A Helical Minibinder on a Siderophore Biosynthesis Regulatory Protein

The surface that this binder covers is built from helices, short stretches of strand and several loops, and it mixes charged side chains with aromatic rings and prolines. It belongs to the siderophore (surfactin) biosynthesis regulatory protein of Halalkalibacterium halodurans. The binder, a miniprotein of 66 residues, meets it mainly through its second and third helices. All the structures and outcomes described here are predicted by modelling, and none has been checked by experiment.

Target sequence: MCLSSNVNQHNDTTVVVGTISSLHSRKEELYSYLSSDERQRAERMKSSVYAERFKLIRGYLRFLLSTVLALPPNQIHFTYGKYGKPIVENNDYFFNVSHAKDYFLIGLHETAVLGVDIECPRPFPPKVHPFFFHQDEINLLASVDPDQKMRLWLSLWTRKEALGKAVGEGLSSNIGKQSVLSDTIHYNGREYVLLTQHDPSYVKTICLEGKSVQ

Starting binder: MDILDELLDEIDKVAAKNDGSLEELFDQFFDLVEDYADKLDEEELEKVYNRIFKNLEKAAARQERR

The predicted pose of the binder on its target:
């Protein structure tokens, strides 16, 4: 079991961080798990590097889901939300996937909707675009020392991506306008909790939807 | 065609062919940046991010109208 940590709860969230290069030794197995639609999707990709990455990570996702759902990996059926987030058809088990460079991140939760995002530092911080950042975030980024900007940008970006994935909107204009400076977010009548963690090689964020209070 | 022009052209091609999600488009753009990032200076990367976010803004507007 490639479990690496528990996020925001002691026993219910599974978070796996791994390297895509480590999946190559299982390449034939993982490719065999793909559906026909996923094989066709990989064939439409213009880069063989992107296609291989997609197949390895999707195959590994199916492996993990097969263990928690007790289904053969190739019998797991996905449907897709408006913004492309895959969900398991006719099942309440939640998951989300992200990758950056050689790293992948998979979050699993039996009962709570979640979103995850992982990003690696760049040589220079990305531009702050008003469509994707709240004014308070823009002001904070402008106020920090230059050597802190990259990591702060990645923290904010992964928090917005993880929130958007948990909500199911992706990076919509409404998600961009939502400040993610707080670890607890109220969005569209629901509570979401953000956990951001720094590693020398990446920044990752896990977003969990809180349970509704009646 | 230099490295910057190649990347900007590839970003536009990815945007033009995308009929998938905004999340997929974002992932594809940032994968491209990862492939080129250590070959570009700061000014060049700013141009790349400007092009990426312009395309993402257009894609988001299209999806919100659906």
């Amino acid at each position: 079991m490639c479990l690496s940590s528990n996020v925001n709860q002691h026993n219910d969230t599974t978070v796996v961080v791994g390297t895509i290069s480590s999946l190559h030794s299982r390449k034939e197995e993982l490719y065999s798990y793909l559906s026909s639609d996923e094989r066709q999707r990989a064939e439409r990709m213009k880069s063989s590097v992107y296609a291989e990455r997609f197949k390895l990570i999707r195959g590994y996702l199916r492996f993990l889901l097969s263990t928690v759902l007790a289904l053969p990996p190739n019998q797991i059926h996905f449907t897709y939300g408006k913004y492309g987030k895959p969900i398991v058809e006719n099942n309440d088990y939640f998951f989300n996937v992200s990758h950056a460079k050689d790293y992948f991140l998979i979050g699993l939760h039996e009962t709570a909707v979640l979103g995850v995002d992982i990003e690696c530092p760049r040589p220079f911080p990305p531009k702050v675009h008003p469509f994707f950042f709240h004014q308070d975030e823009i002001n904070l980024l402008a106020s920090v020392d230059p050597d802190q900007k990259m990591r702060l940008w990645l923290s904010l970006w992964t928090r917005k991506e993880a929130l958007g994935k948990a909500v199911g909107e992706g990076l919509s204009s409404n998600i961009g306008k939502q400040s993610v400076l707080s670890d607890t977010i109220h969005y569209n009548g629901r509570e979401y909790v953000l956990l951001t963690q720094h590693d020398p090689s990446y920044v990752k964020t896990i977003c969990l939807e809180g349970k509704s209070v009646q | 065609m230099d490295i910057l022009d190649e990347l900007l052209d590839e970003i536009d091609k990815v945007a033009a062919k995308n009929d998938g999600s905004l999340e997929e488009l974002f992932d594809q753009f940032f994968d491209l940046v990862e492939d080129y990032a250590d070959k570009l200076d700061e000014e060049e990367l700013e141009k790349v991010y400007n092009r990426i976010f312009k395309n993402l803004e257009k894609a988001a507007a299209r999806q919100e109208r659906r």

Every substitution is made in the binder. Each mutant is compared with its parent, the best design up to that point, and becomes the parent only if it ranks higher.

1. The mutant E34->K, F53->P, Q63->W ranks lower than the starting design. In the parent, binder E34 forms a salt bridge with target R122, binder F53 rests against target H129, F132 and W157, and binder Q63 lies on target Y83. The mutant cannot be placed reliably on the target, so its own contacts are unknown. Lysine brings a positive charge to a basic patch, and proline both removes an aromatic ring and disrupts helical hydrogen bonding. Either could be costly, but their effects cannot be separated from that of the tryptophan.

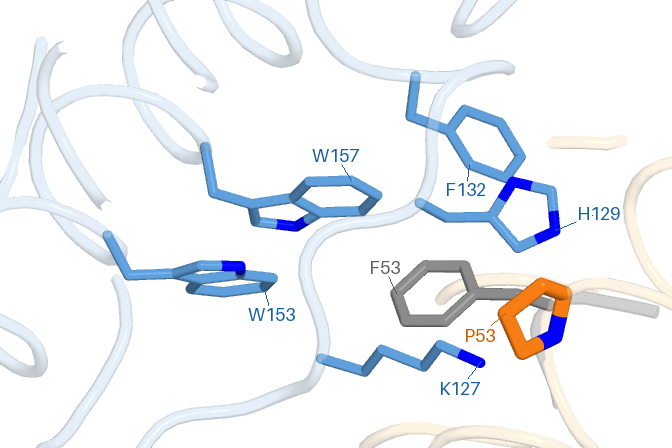
F53->P near target K127, H129, F132, W153 and W157, with the old side chain in gray, the new one in orange and the target's residues in blue. Throughout, dashed lines are the polar contacts of just the one model drawn; the description keeps to bonds found in a majority of the models.

2. With E34->W and L56->R, the design ranks lower. The tryptophan removes the carboxylate that pairs with target R122, while the arginine puts a charge where binder L56 touches the ring of target F132. No dependable binding mode emerges, and the loss of either the ion pair or the nonpolar contact may be responsible.

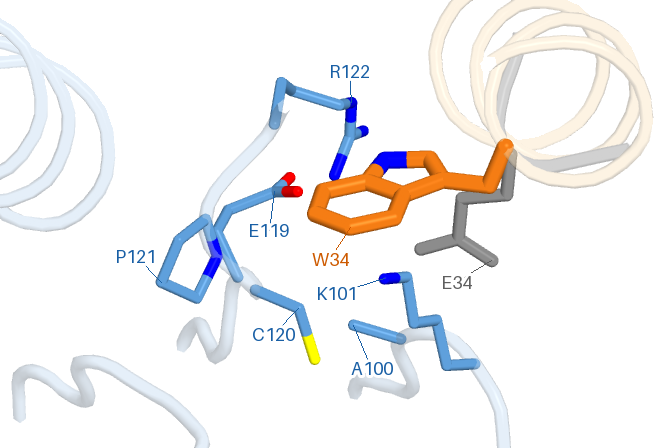
E34->W beside target K101, E119 and R122.

3. D19->E leaves the ranking about level. Neither aspartate nor glutamate at this binder loop position keeps a lasting contact with the target. An extra methylene group with the same charge appears to matter little here, and the starting design remains the parent.

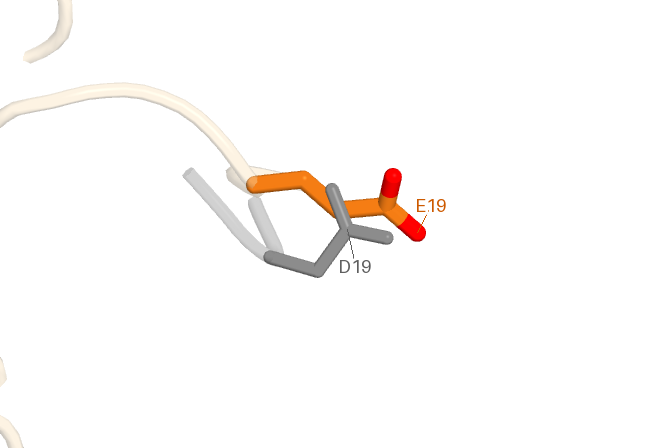
D19->E, with no target residue close enough to be drawn.

4. Combining K17->I with E57->D gives a mutant that ranks lower. Binder K17 lies against target K46, so isoleucine might be expected to relieve a repulsion, yet the modelled complex becomes uncertain. Binder E57 leans on target F131, and aspartate has less reach and is less suited to a helix. That could outweigh any relief, although the lysine's own contact may also be missed.

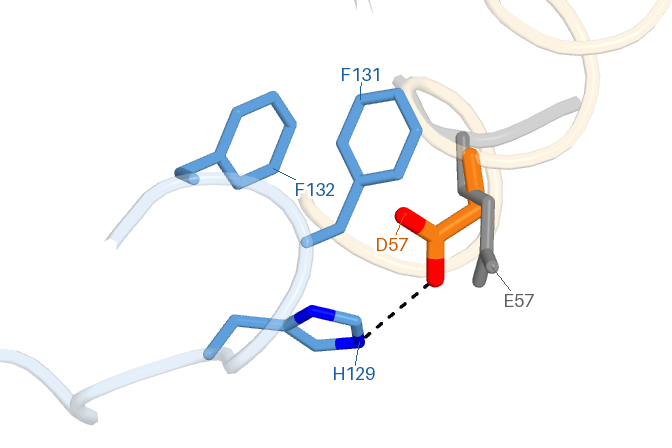
E57->D near target H129, F131 and F132.

5. The single substitution A60->Q ranks higher. Binder A60 touches only target F131. Glutamine keeps that contact, extends to target S172 and hydrogen-bonds to the backbone of target L171, suggesting that a long, neutral polar side chain suits this loop. The binder also shifts as a whole. Its F30 reaches target W157, its D31 hydrogen-bonds to target Y50 and its E34 pairs with target K101, while its N50 loses a hydrogen bond to target K127. Part of the benefit may come from this repositioning. The mutant becomes the parent.

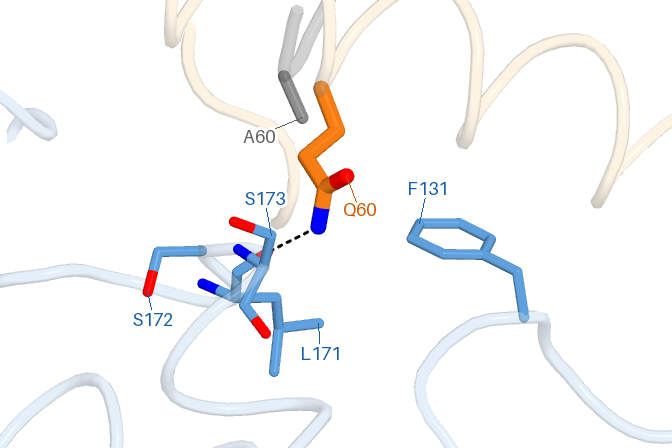
A60->Q with target F131, L171, S172 and S173.

6. The pair F30->W, R66->Q ranks far lower. Binder F30 sits against target R122 and W157, whereas binder R66, at the end of the chain, only grazes target K82. The mutant's position on the target is unresolved. An indole too large for the phenylalanine's space is the likelier cause, but the tryptophan is not tested alone.

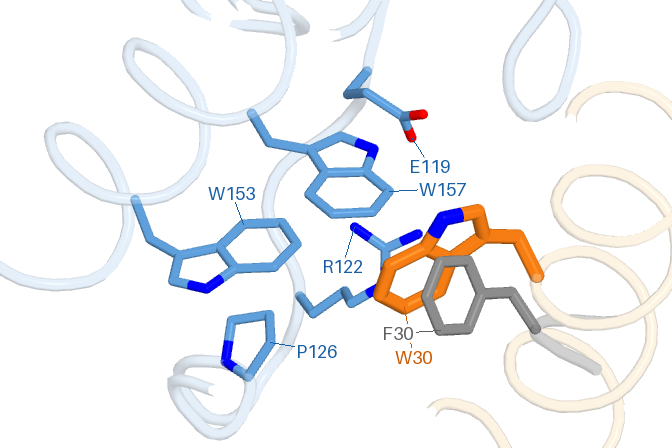
F30->W among target E119, R122, P126, W153 and W157.

7. F53->W ranks lower than the parent. In the shifted pose, binder F53 nestles among target V128, H129, P130, W153 and W157. Tryptophan stays with H129, W153 and W157 but trades V128 and P130 for target F132. Binder E46 gains a salt bridge to target K127, while binder F30 loses touch with target W157. The larger ring is accommodated, but it seems to fit less well and to disturb the neighbouring packing.

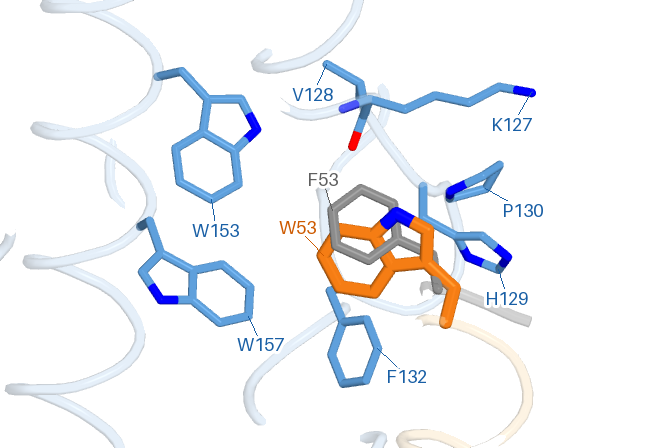
F53->W with target V128, H129, P130, F132, W153 and W157.

8. Made together, E42->A and L45->R rank far lower. Binder E42 and L45 lie against target P126 and P123, respectively, in a proline-rich loop. Alanine offers less surface to that loop, and arginine replaces a hydrocarbon contact with a charged group that is costly to bury. Either may explain why the mutant finds no convincing placement.

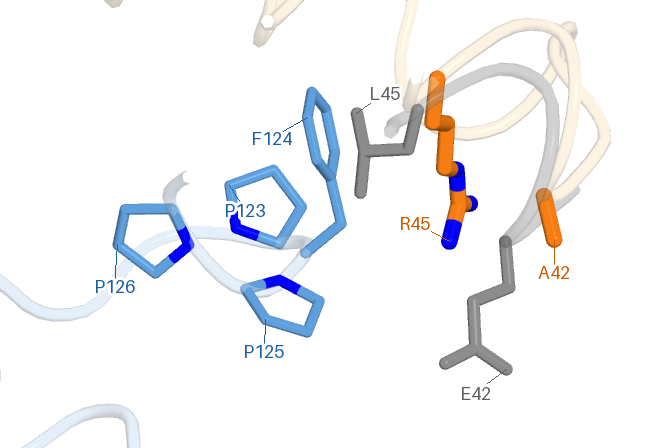
L45->R and E42->A beside target P123, F124, P125 and P126.

9. The mutant carrying E57->F and E64->K ranks far lower. In the parent, binder E57 touches target F131, and binder E64 hydrogen-bonds to target S173, including its backbone. Lysine cannot accept hydrogen bonds as a carboxylate does, and a phenyl ring may not fit where the flexible glutamate lies. The complex is too uncertain to show which matters.

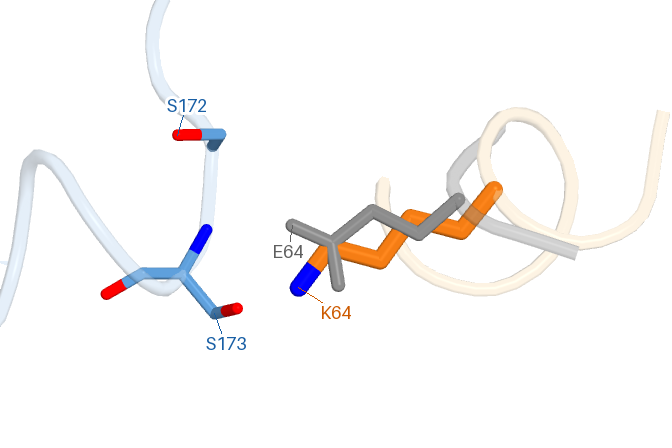
E64->K next to target S172 and S173.

10. K17->W, D31->W and Q60->N together rank far lower. Binder D31 has a salt bridge to target R53 and a hydrogen bond to target Y50, and tryptophan cannot replace the carboxylate in that role. Asparagine may be too short to reach the backbone of target L171 as binder Q60 does. With a bulky ring also added at binder position 17 and no trustworthy pose, the loss cannot be assigned to one substitution.

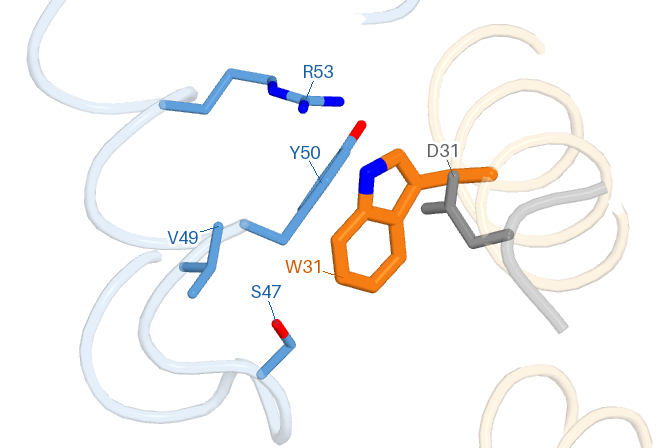
D31->W near target S47, V49, Y50 and R53.

11. Pairing D19->E with E34->D yields a mutant that ranks higher. Binder position 19 still stays clear of the target. At binder position 34, glutamate pairs with target K101, whereas the shorter aspartate pairs with target R122. Binder E23 gains packing against target K165, though binder F30 leaves target W157 and binder D31 loses its hydrogen bond to target Y50. Since D19->E alone makes little difference in an earlier parent, a better-placed charge at position 34 is the probable source of the gain. Both substitutions are carried forward.

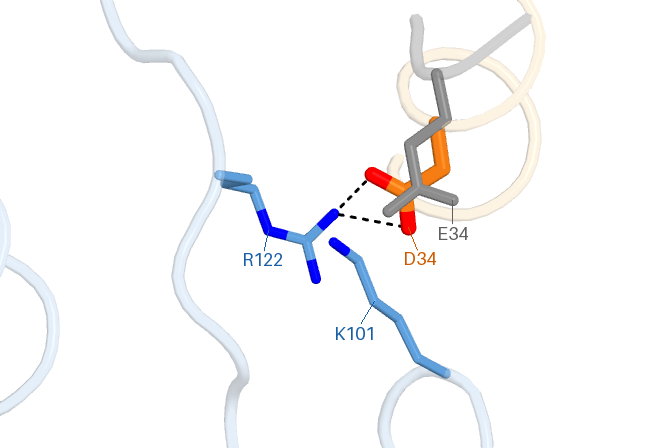
E34->D with target K101 and R122.

12. With F26->K and E57->K, the design ranks lower. Binder F26 lies against target E119 and W157. Lysine keeps the contact with W157 and forms salt bridges with target D117, E119 and E161, an apparently good chemical match. Binder K57 still touches target F131, but other contacts along its helix disappear: binder F53 leaves target H129, binder Q60 leaves F131, and binder E64 loses its hydrogen bond to the backbone of target S173. These losses may outweigh the new ion pairs.

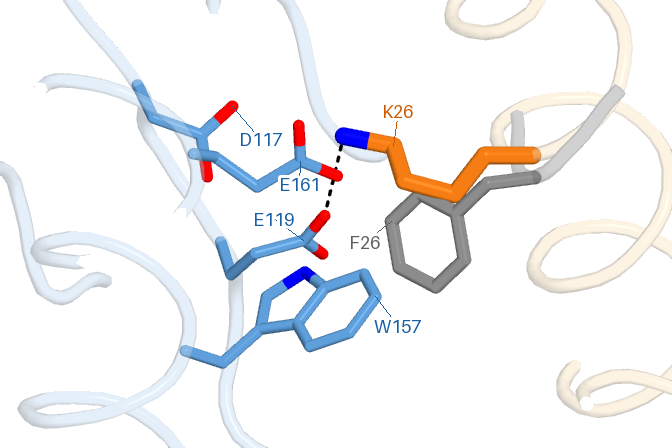
F26->K with target D117, E119, W157 and E161.

13. The combination E24->R, E46->D, E57->Y ranks far lower. Binder E24 forms a salt bridge with target R41, and arginine turns that attraction into a close approach of like charges. Binder D46 gains a salt bridge to target K127 but gives up the glutamate's packing against target P125 and V128, while binder Y57 stays on target F131. Binder A37 and L45 both lose target P123. The repulsion and the looser hold on the proline-rich loop are both plausible causes.

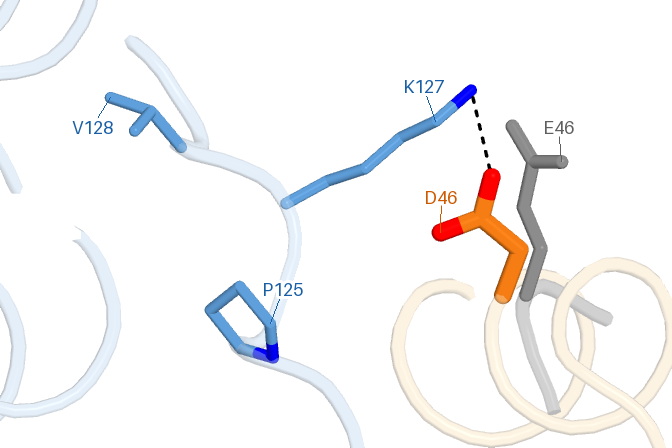
E46->D near target P125, K127 and V128.

14. K17->D, G20->L and F26->K together rank far higher. Binder K26 again forms salt bridges with target D117, E119 and E161 and lies along target W157. In the binder's loop, D17 only brushes target K46, and L20 makes no persistent contact. Elsewhere, binder F30 returns to W157, binder D31 regains its hydrogen bond to target Y50 and binder D34 adds a salt bridge to target K101, although binder Q60 leaves target F131. The lysine is the most visible improvement in chemistry, which suggests that E57->K is the liability in mutant 12. It is never tested alone, however, and the loop substitutions may contribute through the binder's own conformation. All three pass into the new parent.

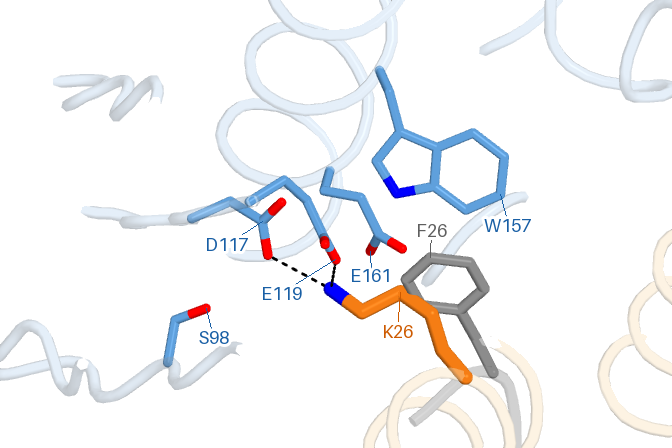
F26->K with target S98, D117, E119, W157 and E161.

15. A37->Y, Q63->V and R66->Q leave the ranking essentially unchanged. Tyrosine touches target P123, as alanine does. Binder V63 keeps the contact with target Y83 and adds packing against target K82, and both V63 and binder Q66 make backbone hydrogen bonds with K82. Meanwhile, binder D27 loses its packing against target H99, and binder L45 leaves target P125. Gains and losses appear to cancel, and the parent is retained.

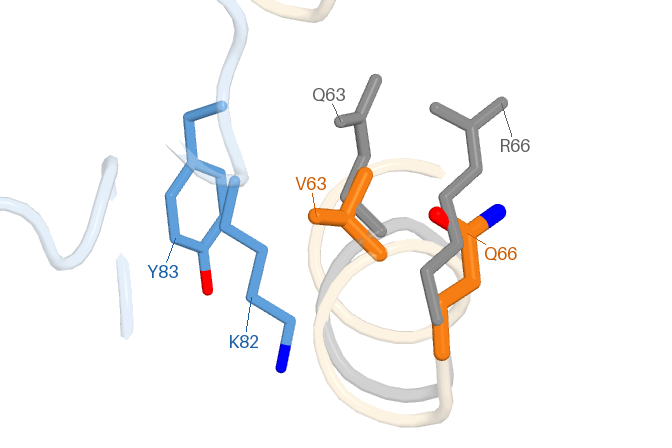
Q63->V and R66->Q beside target K82 and Y83.

16. On its own, A37->Y ranks lower. Both side chains meet target P123 and the larger one gains no new partner, so the contacts do not explain the drop. The result suggests that Q63->V and R66->Q, singly or together, offset a cost of the tyrosine in mutant 15.

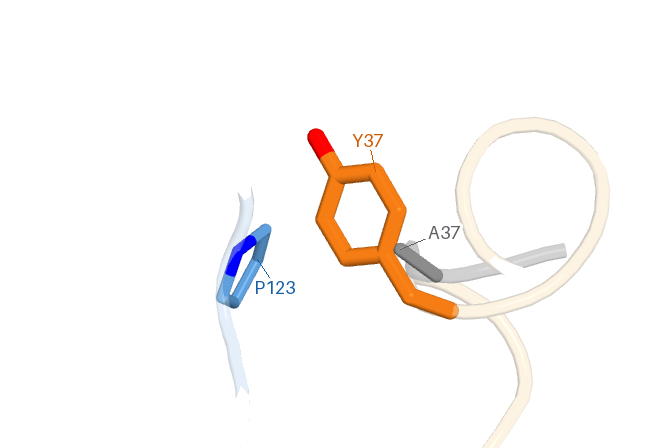
A37->Y beside target P123.

The best design is mutant 14, which carries K17->D, D19->E, G20->L, F26->K, E34->D and A60->Q. It ranks far higher than the starting design, and its interface is predicted with confidence.

Final binder: MDILDELLDEIDKVAADNELSLEELKDQFFDLVDDYADKLDEEELEKVYNRIFKNLEKAQARQERR

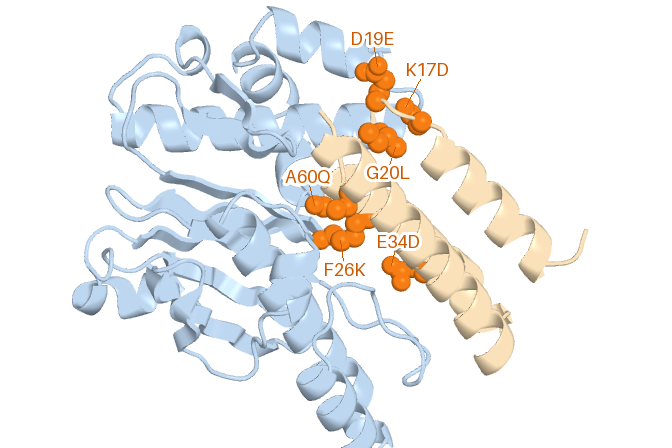
The whole final complex, with the target in pale blue, the binder in pale orange and the side chains that differ from the start as orange spheres.

On the binder's second helix, the predictions favor charges matched to each local patch of the target. A lysine at position 26 answers the acidic cluster of target D117, E119 and E161. Around it the binder presents acids: E23 for target K165, E24 for target R41, D27 and D31 for target R53, and D34 for target K101 and R122. At position 34, aspartate appears preferable to glutamate.

For the nonpolar part of the site, the predictions favor phenylalanines at binder positions 30 and 53, both against target W157. Binder A37, L45 and Y49 cover the proline-rich loop around target P123, and binder E57 rests on target F131. At position 60, glutamine is favored over alanine, and in the final design it hydrogen-bonds to target Y83 and the backbone of target E169 and L171.

The clearest things to avoid are tryptophan at binder position 53 and tyrosine at 37, each of which ranks lower on its own. Evidence from combined substitutions also argues, less firmly, against removing the acids at binder positions 24, 31, 34 and 57, enlarging F30, putting proline at 53, or placing arginine at the nonpolar positions 45 and 56.